Researcher: The target is the CRISPR-associated endoribonuclease Cas2 from Actinomycetota.

Target sequence: MRTRYLLCYDVRDASRLRRTAKVAETWGYRLQYSIFICDLSAMERAWLERSLREVLDLGADYAVLVDLGPPGRSSAGRITWVSGSARLPAPGEATVV

Starting nanobody, numbered sequentially: DVQLVESGGGLVQPGGSLRLSCAYSGSLSRRSVVDWYRQAPGKERELVAGIIREAATDADSTNYADSVKGRFTISRDSAKNTVYLQMNSLKPEDTAVYYCNAYNRRSIDSEEYWGQGTQVTVSS

The predicted pose of the binder on its target:
């Protein structure tokens, strides 16, 4: 069973920011530059957390996972677009707007 | 539409080896994780191993449940659209139906696919 998480990070170093974004891109769907939706089982969450720790400076960088409950049809109603419906395109796939 | 087909199960003696295959048709997203699960009679389905392609390196990254670590190896042959589970040093407690699962992580509309399962029986 998977739980939907909001991954948010704040990384000031340009190199670590790029590497953090690549880890997030592996696991999630981008909402903003540093904000992703990640649907994770318990093992996958531990796996993501370990991957993030390998690229973050744990003394300087911030990253948080916020539990958004189970993924599913009702989870679409939890997202309200205040401005348009645009989001950063997912790599390698066409965006339908 | 993605379909997953497991094969390679069978009867094997303790200490033996099997290689399971999960062949997929259609196009899996590069951000799909492919997992092997298993379910023993009267028990809940449990995650065994997973494989995902890293965005940074375009290489596979893997993870395992503690109960199979060091004995099982998950791998992928992208040219054949197949994920493998090499199972070595098999024990009677590895007896289960093994399922392949694929989950697309790129879509806000969750996309999950399951195979029908393949039986593995470890018995003398």
């Amino acid at each position: 069973m998977r739980t939907r998480y909001l991954l948010c990070y704040d990384v000031r170093d340009a190199s670590r920011l790029r590497r953090t974004a690549k880890v997030a891109e592996t696991w999630g769907y981008r909402l903003q530059y540093s904000i992703f939706i990640c649907d994770l089982s318990a093992m996958e969450r531990a796996w993501l957390e370990r991957s993030l720790r390998e690229v973050l400076d744990l003394g300087a960088d911030y990253a948080v996972l916020v539990d958004l409950g189970p993924p599913g049809r009702s989870s679409a109603g939890r997202i309200t677009w205040v401005s348009g419906s645009a989001r950063l395109p997912a790599p390698g796939e066409a965006t339908v707007v | 539409d993605v379909q997953l087909v497991e094969s390679g199960g069978g009867l094997v003696q303790p200490g033996g080896s099997l290689r399971l295959s999960c062949a997929y048709s259609g196009s899996l997203s590069r951000r799909s994780v492919v997992d092997w699960y298993r379910q023993a009679p009267g028990k809940e389905r449990e995650l065994v191993a997973g494989i995902i392609r890293e965005a940074a390196t375009d290489a596979d990254s893997t993870n395992y449940a503690d109960s199979v670590k060091g004995r099982f190896t998950i791998s992928r042959d992208s040219a054949k659209n197949t994920v493998y589970l090499q199972m070595n040093s098999l024990k009677p407690e590895d007896t289960a139906v093994y399922y392949c699962n694929a989950y697309n992580r790129r879509s806000i509309d969750s996309e999950e696919y399951w195979g029908q399962g393949t039986q593995v029986t470890v018995s003398s």

Modeller: All structures and outcomes here are computational predictions, with no experimental confirmation.

Researcher: What does p.Ile52Val + p.Arg105Phe do?

Modeller: It ranks higher and becomes the parent. In CDR2, Val52 keeps isoleucine's packing against target Thr26, Trp27 and Trp47. In CDR3, Arg105 makes a salt bridge with target Glu44 but lies near the like-charged target Arg2. Phe105 gives up both and rests on target Thr26, Trp27 and Gly28. Aromatic packing without repulsion may suit this patch, though either swap could be responsible.

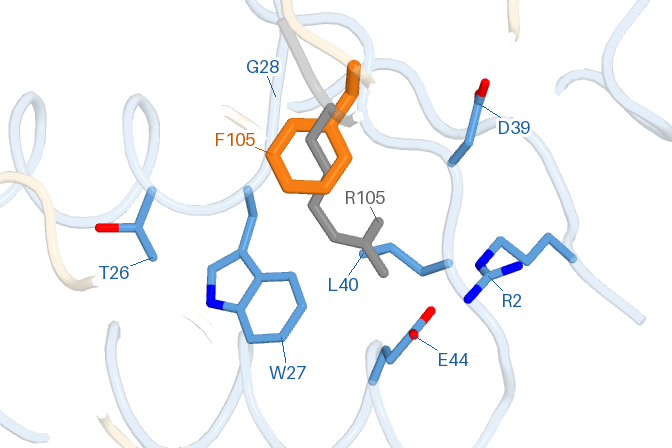
Close-up of p.Arg105Phe, old side chain gray and new orange, with target residues including Arg2, Trp27 and Glu44 in blue. The close-ups each come from a single predicted structure, whose polar contacts are dashed; the text counts only contacts that most of the models share.

Researcher: And p.Glu54Met + p.Ala55Tyr, in CDR2?

Modeller: That design scores below the parent. Position 54 only grazes target Thr26 either way. Tyr55 keeps alanine's contacts with target Lys22, Glu25 and Thr26, and adds packing on Thr26. Binder Phe105 gains contacts too, but binder Val33 loses target Trp27, so the larger ring may shift the fit.

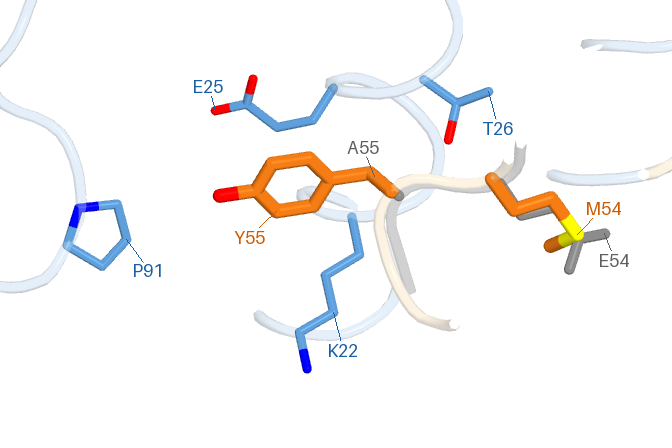
Swaps p.Glu54Met + p.Ala55Tyr beside target Lys22, Glu25 and Thr26.

Researcher: How does p.Val33Leu + p.Ile51Glu fare?

Modeller: It ranks far lower, with no reliable binding pose. The parent's Val33, in CDR1, sits against target Trp27, while its Ile51 scarcely reaches target Trp47. Leucine may crowd the first site, or a charge replacing the hydrophobic isoleucine may unsettle CDR2.

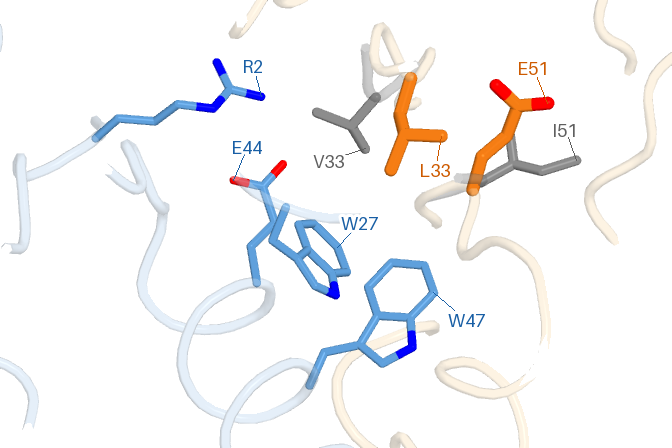
Swaps p.Val33Leu + p.Ile51Glu overlaid on the parent's pose, near target Trp27 and Trp47.

Researcher: What about p.Tyr103Val + p.Phe105Arg?

Modeller: It underperforms in silico. In CDR3, Tyr103 lies against target Arg2 and Asp39 and hydrogen-bonds to the latter, whereas valine reaches only Arg2. Arg105 contacts target Trp27 but loses the ring's packing on Thr26 and Gly28. Both changes plausibly thin the interface.

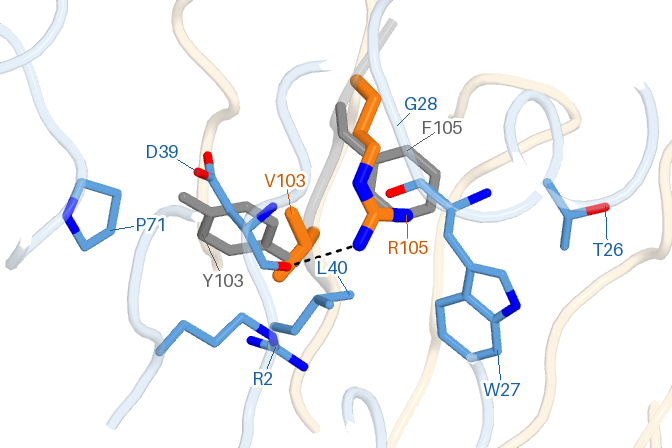
Swaps p.Tyr103Val + p.Phe105Arg with target Arg2, Trp27 and Asp39.

Researcher: And p.Gly50Ile + p.Ala55Gly?

Modeller: The pair is expected to hurt badly, and no dependable pose emerges. Binder Gly50 lightly touches target Met43 and Trp47, where isoleucine may not fit. Gly55 also removes the methyl group facing target Lys22 and Glu25, and could loosen CDR2.

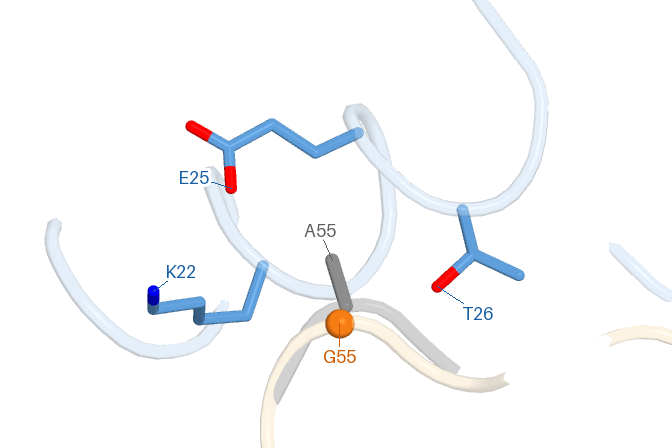
Swap p.Ala55Gly beside target Lys22, Glu25 and Thr26.

Researcher: What happens with p.Ser27Tyr + p.Arg106Gln?

Modeller: It ranks about level, so the parent stays. Binder position 27, in CDR1, has no consistent target contact with either residue, and position 106, in CDR3, just brushes target Tyr29. Both appear peripheral.

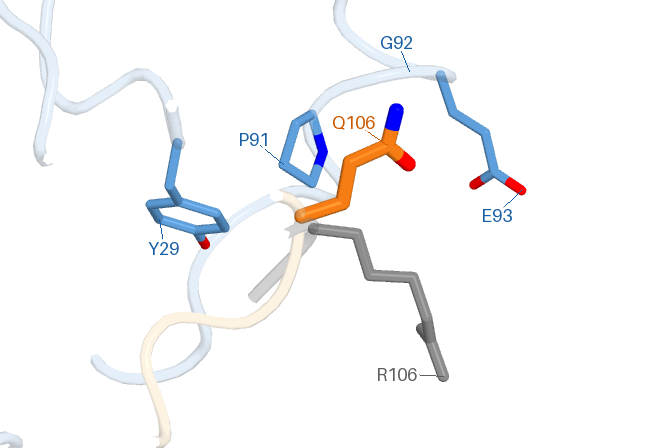
Swap p.Arg106Gln near target Tyr29 and Glu93.

Researcher: How about p.Val33Thr + p.Ala56Pro?

Modeller: This is a much poorer predicted binder. Threonine is close to valine in size but more polar, and the packing on target Trp27 fades to a glancing contact. Pro56 still meets target Lys22, but binder Ala55 no longer does. Lost hydrophobic contact or a constrained CDR2 could explain the drop.

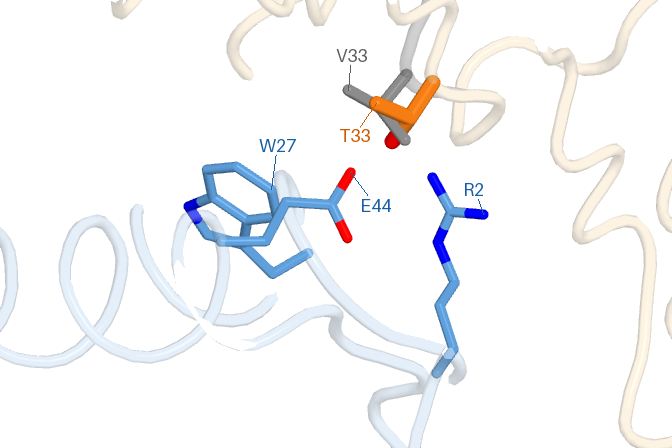
Swap p.Val33Thr with target Arg2, Trp27 and Glu44.

Researcher: And p.Ser107Gly + p.Glu112Thr, in CDR3?

Modeller: It scores far below the parent. Position 107 remains at the fringe of target Tyr29, but Thr112 cannot replace glutamate's salt bridge to target Arg2. Binder Ile108 also loses target Ile37. The missing charge pair is a likely cause, though glycine may make the loop floppier too.

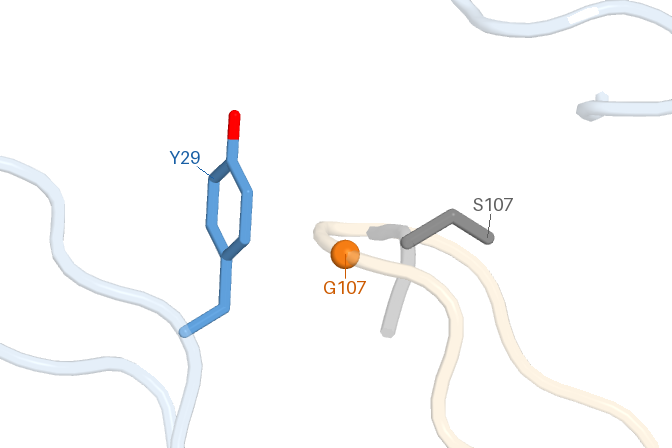
Swap p.Ser107Gly beside target Tyr29.

Researcher: What does p.Tyr103Trp + p.Ser107Lys give?

Modeller: A lower-ranking design. Trp103 keeps the packing on target Arg2 and Asp39 and reaches Pro71, but drops the hydrogen bond to Asp39. Lys107 now lies against target Tyr29, while binder Ile108 loses target Ile37. The added bulk may displace the loop.

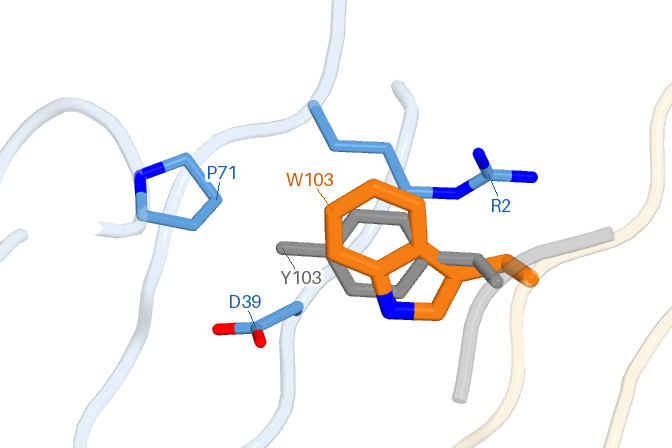
Swap p.Tyr103Trp with target Arg2, Asp39 and Pro71.

Researcher: And p.Arg30Ile + p.Ile108Leu?

Modeller: The ranking is essentially unchanged, and the parent stands. Binder position 30 makes no lasting target contact. Leu108 reproduces isoleucine's backbone hydrogen bond to target Arg4 and its packing on Tyr29, Ile37 and Ile79, so this hydrophobic patch seems to accept either shape.

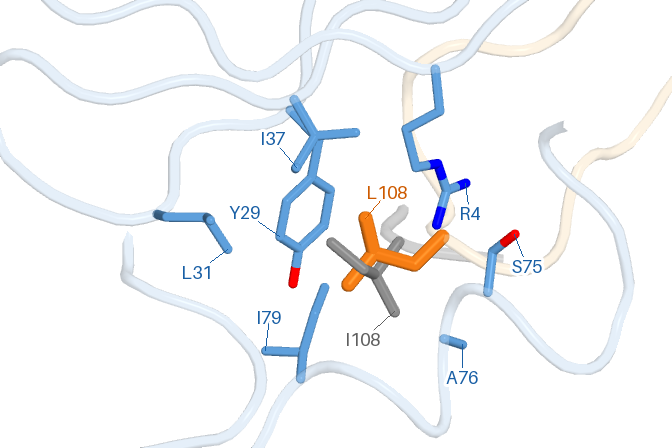
Swap p.Ile108Leu among target Arg4, Tyr29, Ile37 and Ile79.

Researcher: How does p.Arg31Lys + p.Arg106Glu compare?

Modeller: It outperforms the parent in silico and replaces it. In CDR1, Arg31 packs against target Glu25 and hydrogen-bonds to its backbone. Lys31 trades that packing for a second backbone partner, target Gly28. Glu106 still only skims target Tyr29. The extra hydrogen bond may help, though the charge reversal could also contribute.

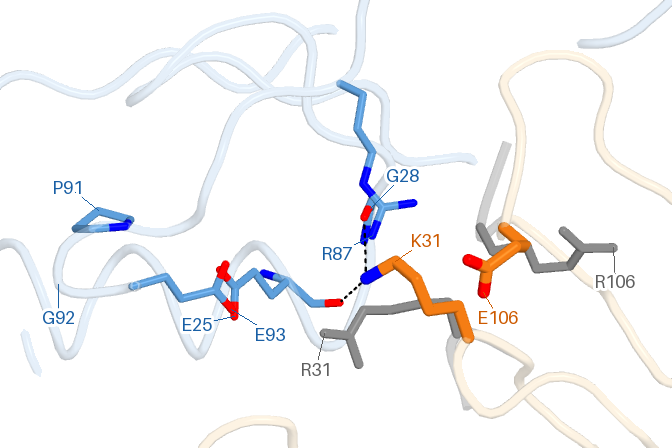
Swaps p.Arg31Lys + p.Arg106Glu with target Glu25, Gly28 and Arg87.

Researcher: What about p.Asp58Gly + p.Tyr103Leu?

Modeller: It scores above the parent, and both swaps carry forward. Position 58, in CDR2, has no regular target contact before or after. Leu103 keeps the packing on target Arg2 and Asp39 without tyrosine's hydrogen bond, which thus seems dispensable. Leucine may fit between valine's short reach and tryptophan's bulk, but the contacts don't clearly explain the gain.

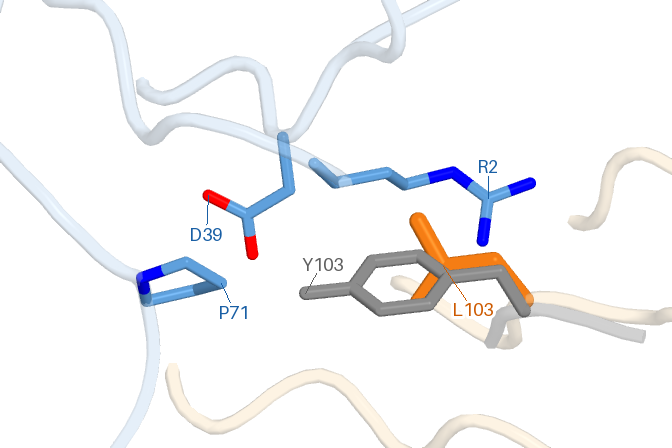
Swap p.Tyr103Leu beside target Arg2, Asp39 and Pro71.

Researcher: And p.Asn101Met + p.Ser110Asp, in CDR3?

Modeller: It ranks much lower, with no trustworthy pose. In the parent, Asn101 hydrogen-bonds to target Arg2 and Ser110 to target Asp39. Methionine is a poor substitute for that polar contact, and aspartate would likely repel Asp39.

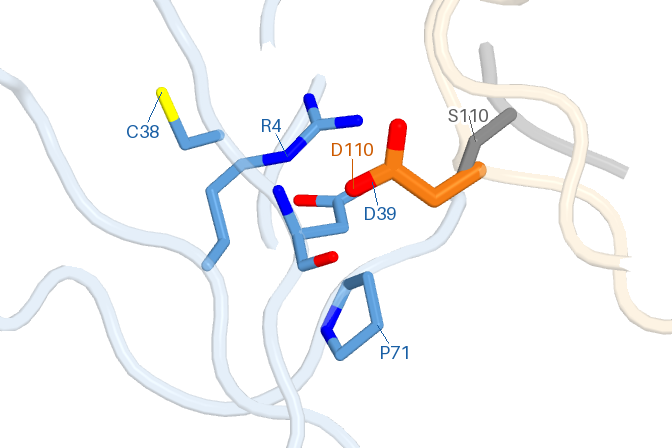
Swap p.Ser110Asp overlaid on the parent's pose, near target Arg4 and Asp39.

Researcher: What follows from p.Gly50Leu + p.Glu112Phe?

Modeller: It underperforms severely in silico, leaving the pose uncertain. Leucine adds bulk where glycine borders target Met43 and Trp47, and phenylalanine cannot form the salt bridge with target Arg2. Either might be enough.

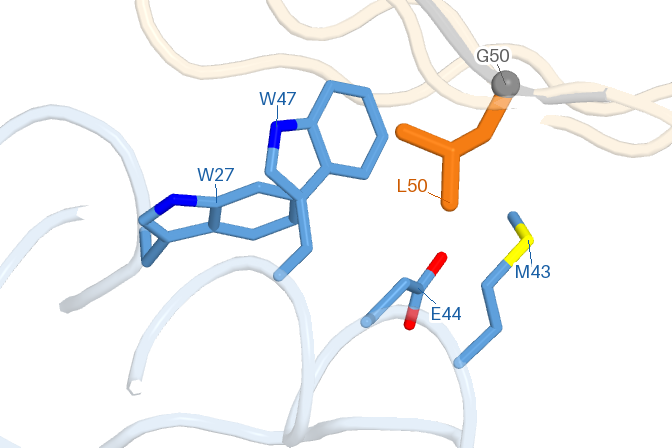
Swap p.Gly50Leu overlaid on the parent's pose, near target Met43 and Trp47.

Researcher: And p.Gly50Leu + p.Ser110Tyr?

Modeller: That scores far lower, again without a convincing pose. Tyrosine may be too large for serine's place beside target Asp39. Each design that enlarges binder Gly50 loses its pose, which suggests little room there, though each carries a second swap.

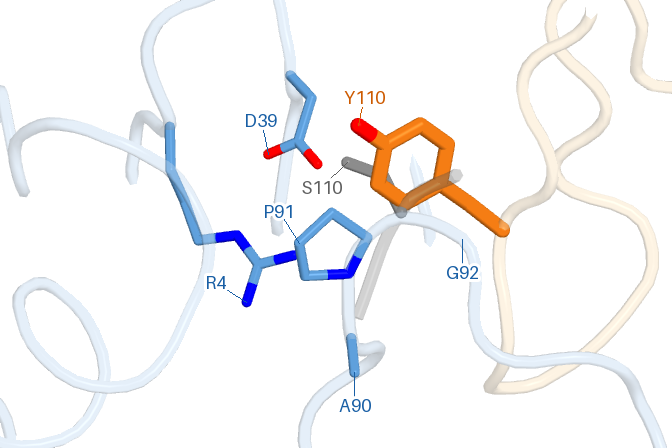
Swap p.Ser110Tyr with target Arg4 and Asp39.

Researcher: How does p.Lys31Ser + p.Val33Leu do?

Modeller: It is a far poorer predicted binder, with no settled pose. Serine is probably too short for lysine's hydrogen bonds to the backbone of target Glu25 and Gly28. Binder Val33 fits against target Trp27 and Glu44, and both designs with leucine there lose their pose, hinting at crowding.

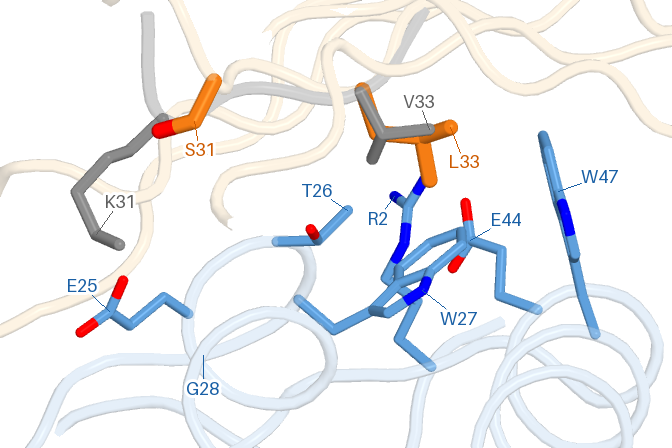
Swaps p.Lys31Ser + p.Val33Leu overlaid on the parent's pose, near target Glu25, Trp27 and Gly28.

Researcher: Which design is best overall?

Modeller: The one carrying p.Arg31Lys + p.Ile52Val + p.Asp58Gly + p.Tyr103Leu + p.Phe105 in place of arginine + p.Arg106Glu. It ranks far above the start and has a confidently predicted interface.

Final sequence: DVQLVESGGGLVQPGGSLRLSCAYSGSLSRKSVVDWYRQAPGKERELVAGIVREAATGADSTNYADSVKGRFTISRDSAKNTVYLQMNSLKPEDTAVYYCNALNFESIDSEEYWGQGTQVTVSS

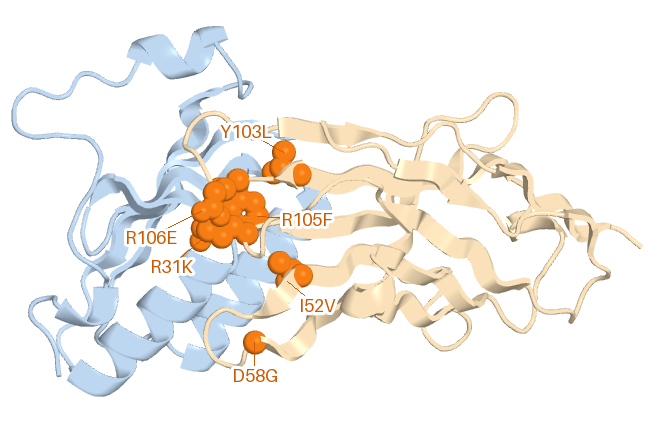
The final complex, target pale blue and binder pale orange, with side chains changed from the start as orange spheres.

Researcher: So what does this target want from a binder?

Modeller: The predictions favor closely fitted hydrophobic side chains around target Thr26, Trp27 and Trp47, supplied by binder Val33, Val52 and Phe105. Small binder residues, Ala55 and Ala56, suit the helix at target Lys22, and binder Lys31 reaches the target backbone nearby.

Target Arg2 favors acidic and polar partners: binder Asp35 and Glu112 form salt bridges, and Asn101 adds a hydrogen bond. Beside target Asp39, the preferred binder residues are a medium-sized Leu103 and a small, polar Ser110. Isoleucine or leucine at binder position 108 covers target Tyr29 and Ile79, while binder positions 27, 30 and 106 appear tolerant.

Because the swaps come in pairs, individual effects remain inferences. With that caveat, the predictions argue against extra bulk at binder positions 33, 50, 55 and 103, a polar residue at 33, an acid or large ring at 110, and losing the acid at 112.